A binder at this site has to suit two kinds of chemistry at once. Exposed leucines and a proline offer greasy surface to cover, but they lie among aspartates, glutamates and arginines, which are costly to strip of water unless they receive polar partners in return. The target is a WGR domain-containing protein from Rhodospirillales, possibly just one domain of it, and the binder is an antibody Fv. All structures and changes in binding here are computed, not measured.

Target sequence: METQWIVLQAINGELNVYRSWRCELGRDLFGVLVVSVTFGRVARTGRTLRHAMPDEAAAARFVRHALARRAGAKKRCGASYRVVERSGFDDLPELLAA

Starting Fv: VH: EVQLVESGGGLIQPGGSLRLSCAASGLTFSSSTFSWVRQAPGKGLEWVSVIYSSGTTYYADSVKGRFTISRDNSKNTLYLQMNSLRAEDTAVYYCARYRNRTDSWGQGTLVTVSS VL: DIQMTQSPSSLSASVGDRVTITCQASQDTIMPLNWYQQKPGKAPKLLIYDASNLHTGVPSRFSGSGSGTDFTFTISSLQPEDIATYYCQQHGFATSTFGQGTRLEIK

Computed backbone of the complex, before any changes:
Amino acid sequence: METQWIVLQAINGELNVYRSWRCELGRDLFGVLVVSVTFGRVARTGRTLRHAMPDEAAAARFVRHALARRAGAKKRCGASYRVVERSGFDDLPELLAA
Amino acid sequence: EVQLVESGGGLIQPGGSLRLSCAASGLTFSSSTFSWVRQAPGKGLEWVSVIYSSGTTYYADSVKGRFTISRDNSKNTLYLQMNSLRAEDTAVYYCARYRNRTDSWGQGTLVTVSS
Amino acid sequence: DIQMTQSPSSLSASVGDRVTITCQASQDTIMPLNWYQQKPGKAPKLLIYDASNLHTGVPSRFSGSGSGTDFTFTISSLQPEDIATYYCQQHGFATSTFGQGTRLEIK
């Protein structure tokens, strides 16, 4: 499995909302499946949290829940997340459906 | 160059069955996601079904229980089995592949359901 | 399932005009929204992917914007060859939905 990543942003200048969220799925040097989530203000380094996954099904469930949480953010903060760029994640609808 | 070629369309009576095929070339078939999209004469596009690279399938409510999408990786061919056909199923049926920035559609095959 | 409301259903404009078409999704998803052009007798063509990205070879007069539930497609200066029907498409959690289409004509 090749490394995949997706970047989402939620921006509302009137409310000073400039959120960035990146998710990366890949294997480390030992072959362990890792989901890395980086979040923070747009154009800043942000904070990265890494999660080792026992298998591909667990990784998919984690990514699905993380993406679903981003989809629900718009009414709370006044800005909807949108896909800014990605590499892979071609089966994104399937990930969200499972 | 990716090519998708539909076949199997034709005239059928209500209640009949028809199997559409989509032959694919210029791509890695087993790792691709495919869909069927139809368009009734003079009408808009209607998504029908999808089969993901995982083999998972989904259907529009209007065809659920009557249509079955499937794939044969050894023949690089996508299928749509259509049973219990109705007049409202009359349309041009397109197969399509979504992958990153790929815009790959077949030419369409016409299915006419008429008494 | 996601419902897509595309407006207007038809539009008549002059060469050089700015044309705007909108799509509204029934619920907020982060799924890619794409815009397609279809000329009579032809299969659809992808113009815009992921709401705002121009597909390779598409003229720069085409653009897209929006996020969440509200999306806009714009032709900055209408050309005669832009006569077509335009569709938005968004993926839901399990399925996909097209807007009903906007038929664009030149006055």

Numbering runs sequentially along each chain rather than by an antibody scheme. Binder residues carry VH or VL, and the rest are the target's. Each mutant is built on the best design so far, the template, and compared with it.

What happens to binding with VH S31I, VL H91L and VL A94M? It likely goes down. In the template, VL His91 in CDR-L3 rests against Pro93, VL Ala94 grazes Ala97, and VH Ser31 has no lasting contact. All three replacements are greasier, but the mutant cannot be placed reliably on the target, so the cause stays open.

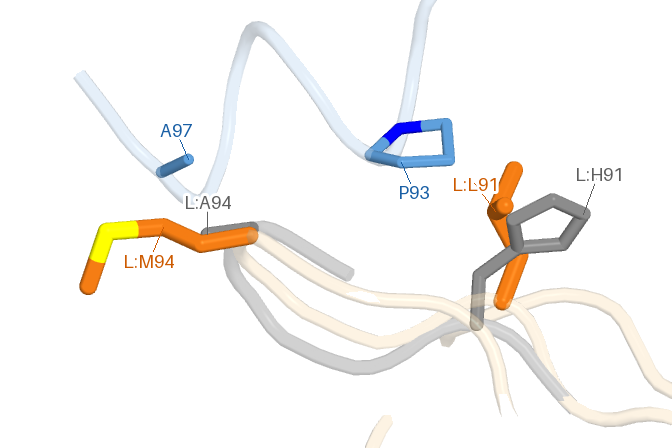
VL H91L and A94M near Pro93 and Ala97, with the mutant overlaid on the template's pose, old side chains gray, new ones orange and target residues blue. Each close-up shows one of several predicted models, with close polar atoms joined by dashes; the text goes by what most predictions agree on, which may be fewer bonds.

Does the mutant with VH Y52L and VL N53A gain or lose affinity? It is predicted to lose affinity, and its pose is uncertain. VH Tyr52 in CDR-H2 lies against Asp91, Pro93 and Glu94, whereas VL Asn53 holds nothing steadily. Losing the broad ring is the likelier cause.

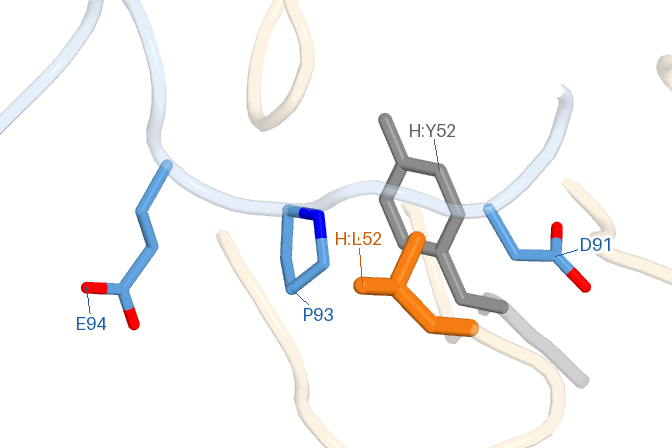
VH Y52L beside Asp91, Pro93 and Glu94.

True or false: a mutant with VH Y52L and VH Y98G binds about as well as the template? False; it is expected to bind worse, again without a dependable pose. VH Tyr98 in CDR-H3 only brushes Asp90, though glycine could loosen that loop. The recurring loss of VH Tyr52 adds to the suspicion that leucine cannot replace it.

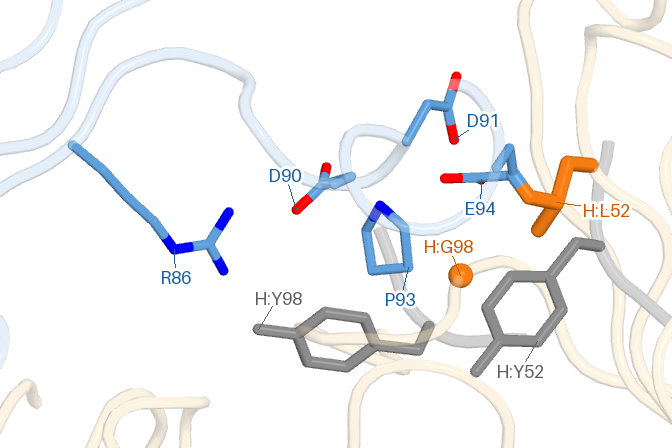
VH Y52L and Y98G with Arg86, Asp90, Asp91, Pro93 and Glu94.

What do VH Y52I, VH T56Y and VL I30F do to the complex? They are predicted to weaken it, and no clear pose emerges. Besides removing the VH Tyr52 ring, they take away VH Thr56, which hydrogen-bonds to Glu94, and VL Ile30, which nestles among Leu8, Leu67, Ala71 and Tyr81. Phenylalanine may be too bulky there, but any of the three could be responsible.

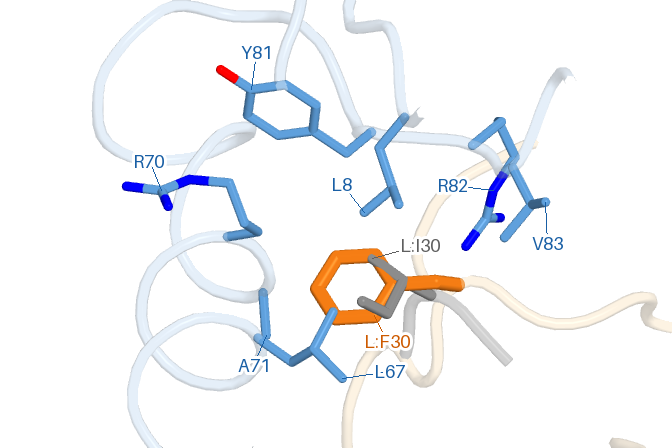
VL I30F among Leu8, Leu67, Arg70, Ala71 and Tyr81.

Where does binding go with VH T33Y and VL H91E? Probably down, with the mutant's position unresolved. VH Thr33 in CDR-H1 hydrogen-bonds to Asp91, and tyrosine would carry its hydroxyl much farther out. Glutamate at VL 91 would put a charge against nonpolar Pro93, close to several target acids. Either could be costly.

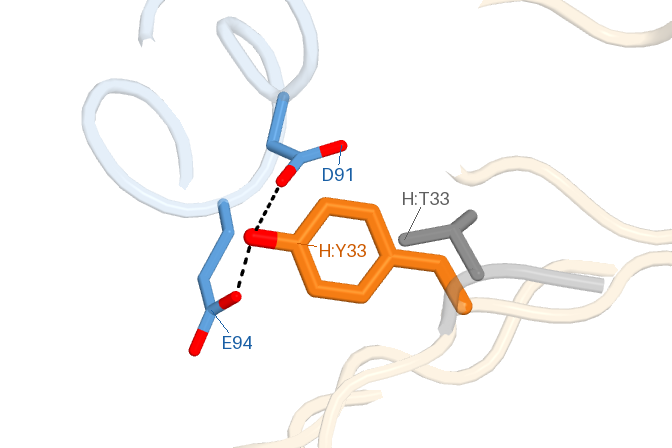
VH T33Y near Asp91 and Glu94.

Is affinity gained or lost with VH T33Y and VL A94P? The prediction is a loss, with no trustworthy pose. VL His91 is intact this time, which points toward the disturbed VH Thr33 bond to Asp91. However, proline at VL 94, where alanine skims Ala97, could also distort CDR-L3.

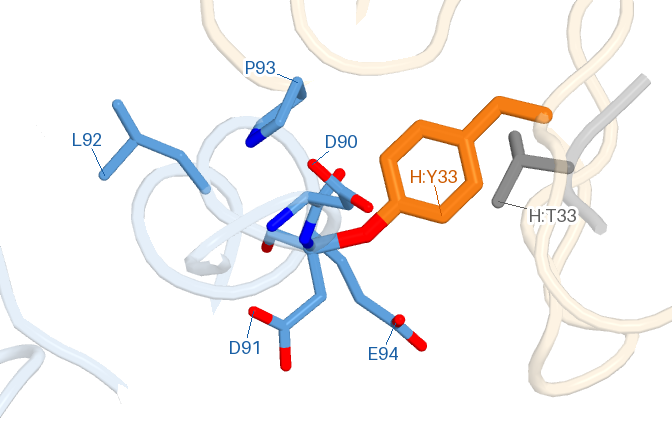
VH T33Y beside the target stretch from Asp90 to Glu94.

Suppose VH Y98I, VL D28E and VL F93Y leave binding about equal: is that true? It is, as modelled. VH Ile98 gives up the faint Asp90 contact. VL Asp28 only skirts its neighbors, while the longer glutamate leans on Lys74 and hydrogen-bonds to Ser80. VL Tyr93 keeps phenylalanine's Leu96 contact and adds Ala97. Extra contacts need not bring a predicted gain, and the template stays.

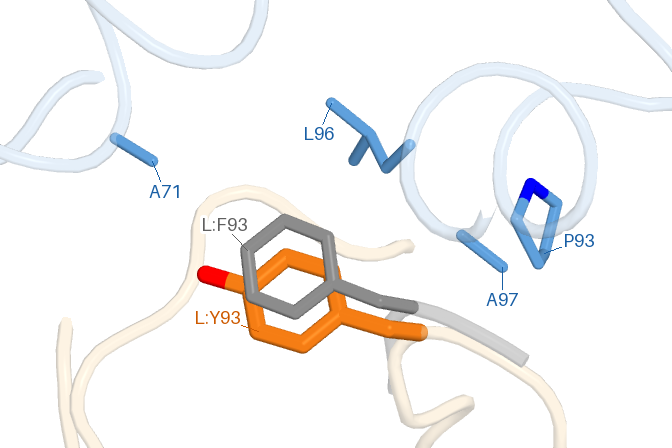
VL F93Y with Ala71, Pro93, Leu96 and Ala97.

How do VH Y52I, VH T56Y and VH N100V affect the strength of the complex? They likely weaken it, and the pose is indeterminate. VH Asn100 lightly touches Arg86, Gly88 and Asp90, where valine could offer no side-chain hydrogen bond. The two CDR-H2 mutations again disturb contacts around Glu94, so valine's share is unknown.

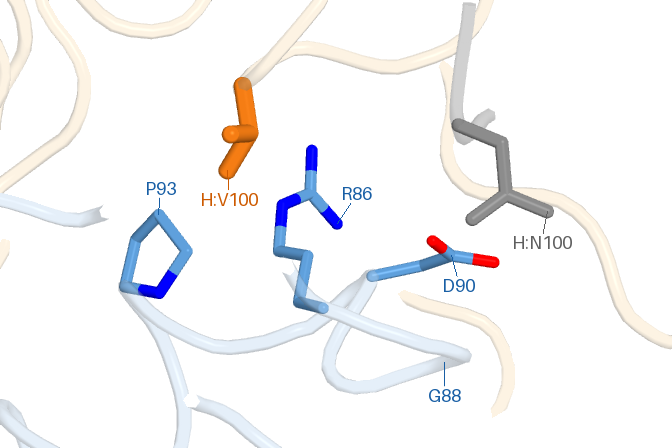
VH N100V near Arg86, Gly88, Asp90 and Pro93, with the mutant overlaid on the template's pose.

What becomes of binding with VH N100L and VL M31F? It is expected to fall, and the mutant finds no convincing position. VL Met31 in CDR-L1 covers Leu92, Pro93 and Leu96, and a rigid ring may fit this patch less well than a pliable chain. Leucine at VH 100 also brings hydrocarbon into polar surroundings.

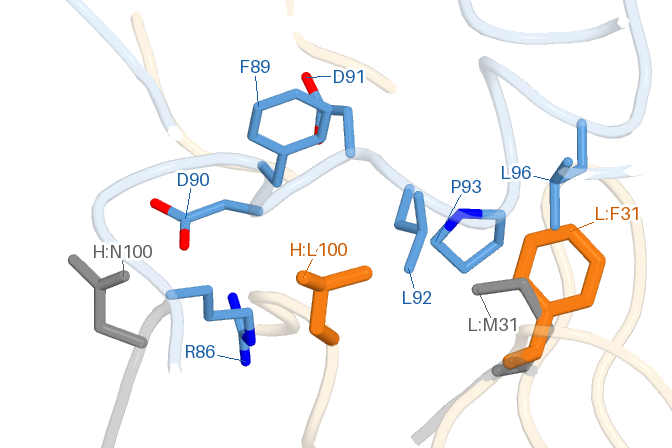
VH N100L and VL M31F near Arg86, Asp90, Leu92, Pro93 and Leu96, with the mutant overlaid on the template's pose.

Do VH Y58F, VL M31L and VL N53R raise or lower affinity? They are predicted to raise it, and this mutant becomes the template. Unlike asparagine, VL Arg53 in CDR-L2 reaches the backbone of Val84 and hydrogen-bonds to it. VL Leu31 keeps Pro93 and Leu96 but releases Leu92, and VH Phe58 touches Ala97 more lightly than tyrosine does. Elsewhere, VL Asp50 meets Val83, while VH Tyr52 leaves Pro93 and VH Ser53 loses its bond to Asp91. The new backbone bond is a plausible, though unisolated, source of the gain.

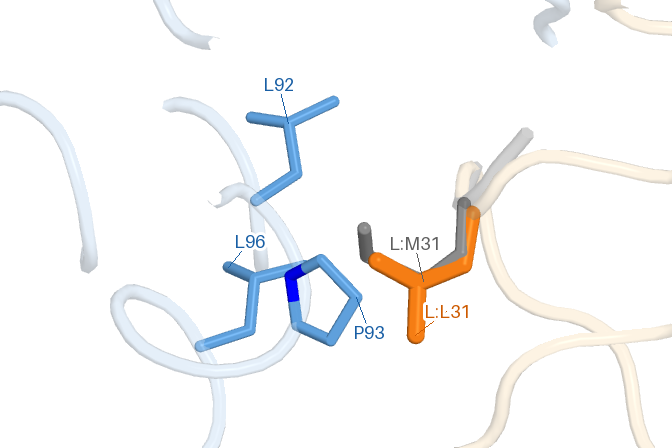
VL M31L against Leu92, Pro93 and Leu96.

True or false: VH T33K and VL L31Y make little difference to binding? False; predicted binding is far worse, with no reliable pose. Lysine might seem a natural partner for Asp91, but it is much longer than the threonine bonded there. VL 31 again receives a ring where an aliphatic chain covers Pro93 and Leu96. Both may be problems of fit.

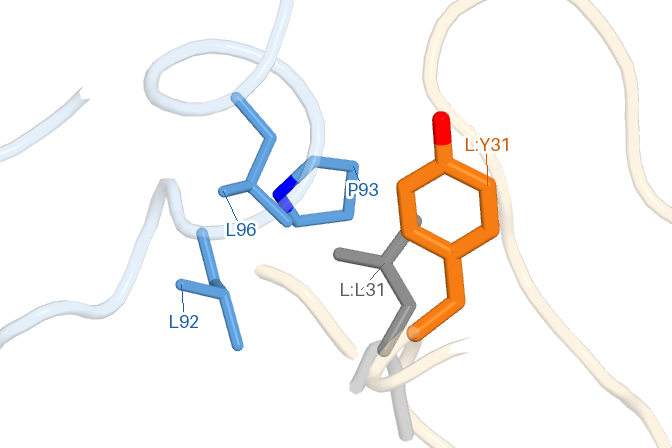
VL L31Y with Leu92, Pro93 and Leu96.

What do VL T29S and VL H91F do to the complex? They strengthen it in the prediction, and both are carried forward. VL Phe91 sits on Pro93 as histidine does, and its less polar ring should suit proline's hydrocarbon face. The light contact at VL 29 moves from Ala71 to Tyr81, and VL Ile30 also settles against Tyr81, while VL Asp50 leaves Val83. Either mutation could contribute.

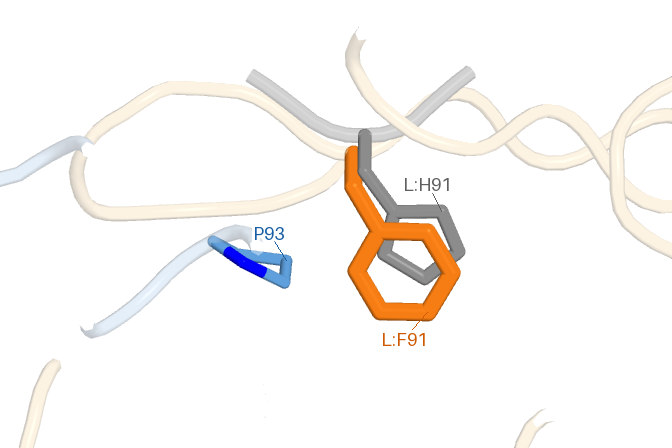
VL H91F against Pro93.

What happens to binding with VH F58Y, VH R101Y and VL F93G? It likely goes up, giving a new template. VL Phe93 lies on Leu96 and Ala97, whereas glycine only grazes Pro93 and Ala97. The restored VH Tyr58 still brushes Ala97, and neither residue at VH 101 holds the target steadily. The gains appear elsewhere: VH Ser53 regains Asp91, VL Ile30 meets Ala71, and VL Leu31 reaches Leu92. Removing a bulky ring may let the other residues seat better.

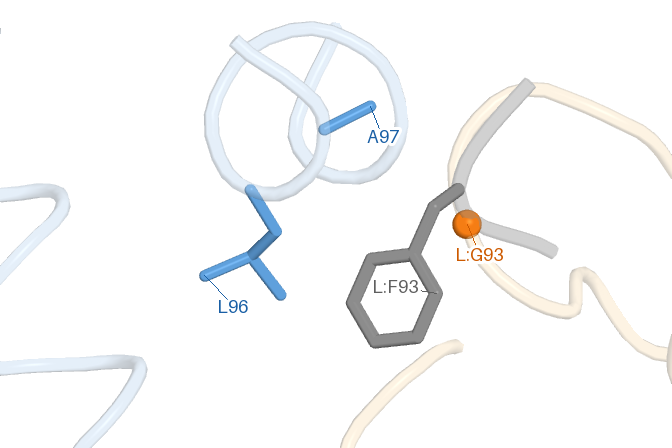
VL F93G near Leu96 and Ala97.

Does the mutant with VH Y98M and VH T102F gain or lose affinity? It gains in the prediction, and both mutations are kept. VH Tyr98 rests on Pro93 in this template, while methionine merely skims Asp91, and VH 102 has no stable contact before or after. These contacts do not explain the result. The effect may be indirect, since VH Asn100 and VL Pro32 now press on Leu92, and VL Asp50 gains a backbone hydrogen bond with Arg82.

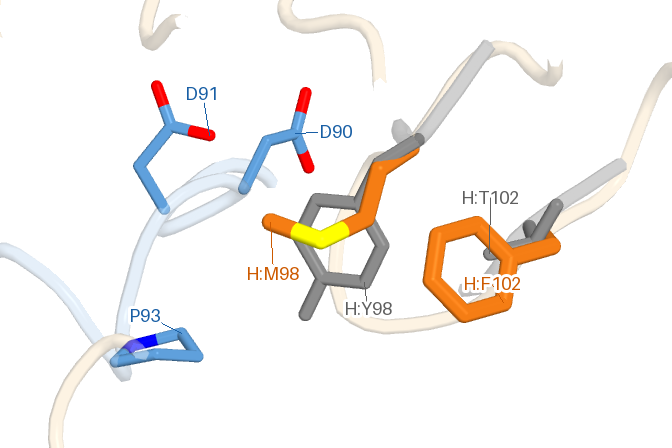
VH Y98M and T102F with Asp90, Asp91 and Pro93.

Is it true that a mutant with VH T56D, VH Y101E and VL S29T binds much like the template? Yes, the two are computed to be about equal, so the template stays. VH Asp56 replaces a hydrogen bond to Glu94 with a nearby like charge, while VH Glu101 turns a slight touch on Arg86 into a salt bridge. VL 29 brushes Tyr81 either way. The repulsion and attraction may cancel.

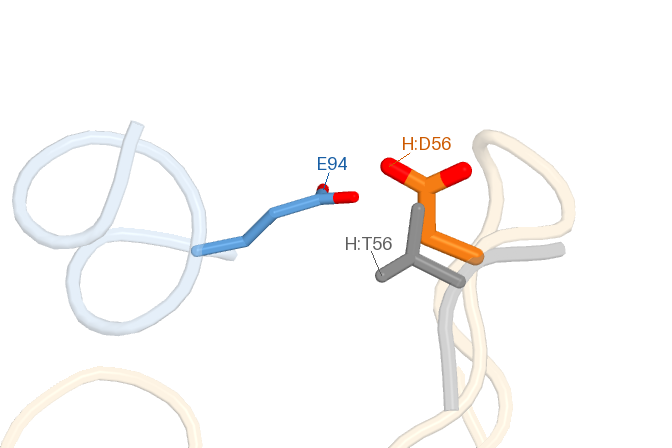
VH T56D beside Glu94.

What effect do VH N100S, VL L33P and VL A94T have on the complex? They are predicted to weaken it. In this template, VH Asn100 fits against Arg86, Asp90 and Leu92 and hydrogen-bonds to the backbone of Phe89 and Leu92. The shorter serine retains only the bond between its own backbone and that of Asp90. VL 33 remains without steady contact, and VL Thr94 presses more firmly on Ala97. VH Thr33, VH Tyr52 and VH Ser53 all lose Asp91, and the latter two make new contacts farther along the target. Losing the asparagine's network probably contributes, though proline could also strain CDR-L1.

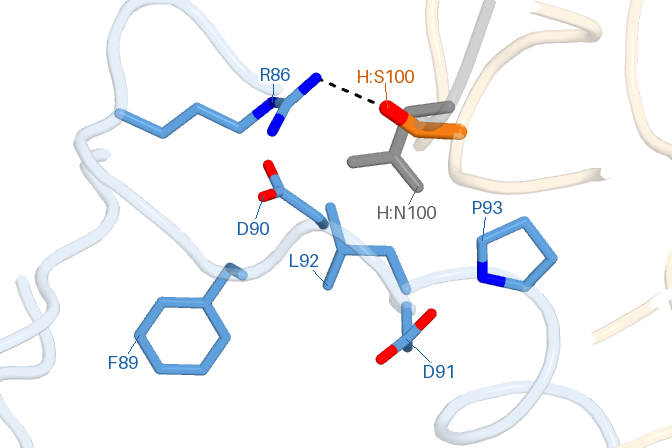
VH N100S with Arg86 and the target stretch from Phe89 to Pro93.

How does binding respond to VH Y52H, VH M98D and VL R53H? It likely drops sharply, and the pose shifts. VH His52 abandons Asp91 and Glu94 for Val84, and VH Asp98 forms a salt bridge with Arg82. VL His53 loses arginine's bond to Val84 and only grazes Lys74 and Gly78. Also gone are the contacts of VH Ser53 with Asp91, VH Asn100 with the Asp90 backbone, and VL Ile30 with Tyr81. The new pairings apparently cannot replace the old arrangement.

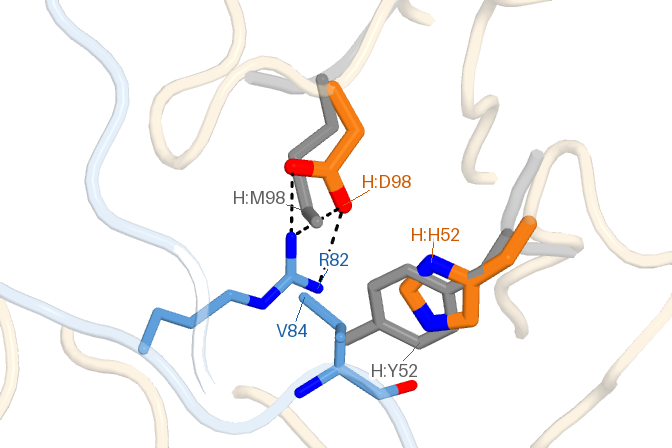
VH Y52H and M98D near Arg82 and Val84, with the template binder overlaid on the mutant's pose.

Do VH Y52L and VL I30A bring a gain or a loss in affinity? A large loss is predicted, with no settled pose. VH Tyr52 covers Asp91 and Glu94, and VL Ile30 fills the space among Leu67, Arg70, Ala71, Tyr81 and Leu96. Alanine would leave much of that space empty, so the mutant probably loosens two separate holds.

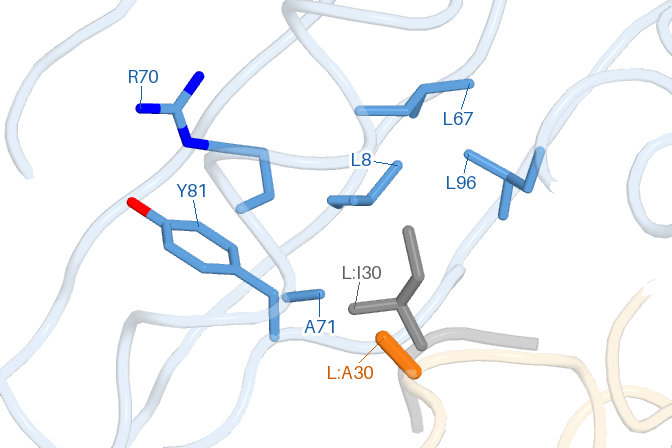
VL I30A among Leu67, Arg70, Ala71, Tyr81 and Leu96, with the mutant overlaid on the template's pose.

The best design carries VH Y98M, R101Y and T102F, with VL T29S, M31L, N53R, H91F and F93G. Its predicted binding is far better than that of the starting Fv, and its interface is modelled with confidence.

Final Fv: VH: EVQLVESGGGLIQPGGSLRLSCAASGLTFSSSTFSWVRQAPGKGLEWVSVIYSSGTTYYADSVKGRFTISRDNSKNTLYLQMNSLRAEDTAVYYCARMRNYFDSWGQGTLVTVSS VL: DIQMTQSPSSLSASVGDRVTITCQASQDSILPLNWYQQKPGKAPKLLIYDASRLHTGVPSRFSGSGSGTDFTFTISSLQPEDIATYYCQQFGGATSTFGQGTRLEIK

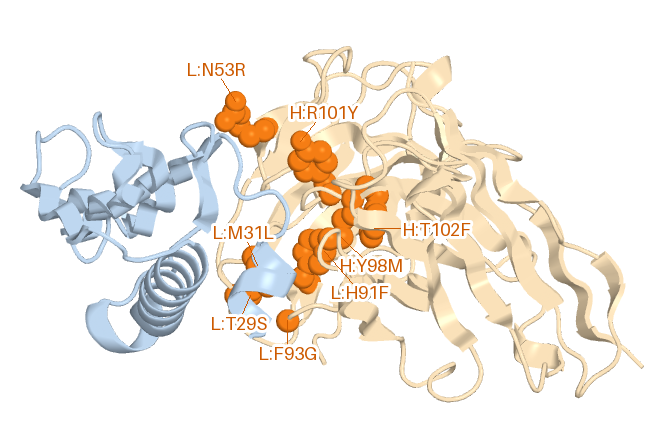
The final complex, with the target pale blue, the binder pale orange and side chains that differ from the start as orange spheres.

What does this target want from a binder? Every mutant combines mutations, so single-position preferences are inferences. On the nonpolar surface, the predictions favor fitted side chains: isoleucine at VL 30 by Leu67 and Tyr81, an aliphatic residue such as leucine at VL 31 over Leu92, Pro93 and Leu96, and phenylalanine at VL 91 on Pro93. VL 93 can do without a side chain.

Around Asp91 and Glu94, they favor tyrosine at VH 52, surrounded by small hydroxyl residues at VH 33, 53, 54 and 56. Exposed target backbone is served by asparagine at VH 100, reaching Phe89 and Leu92, and arginine at VL 53, reaching Val84, while VL Asp50 pairs with Arg86.

The predictions argue against replacing VH Tyr52 or VH Asn100, enlarging VH Thr33 or VL Ala94, resizing VL Ile30, and putting a ring at VL 31. Overall, they favor side chains sized to their place over added bulk or charge.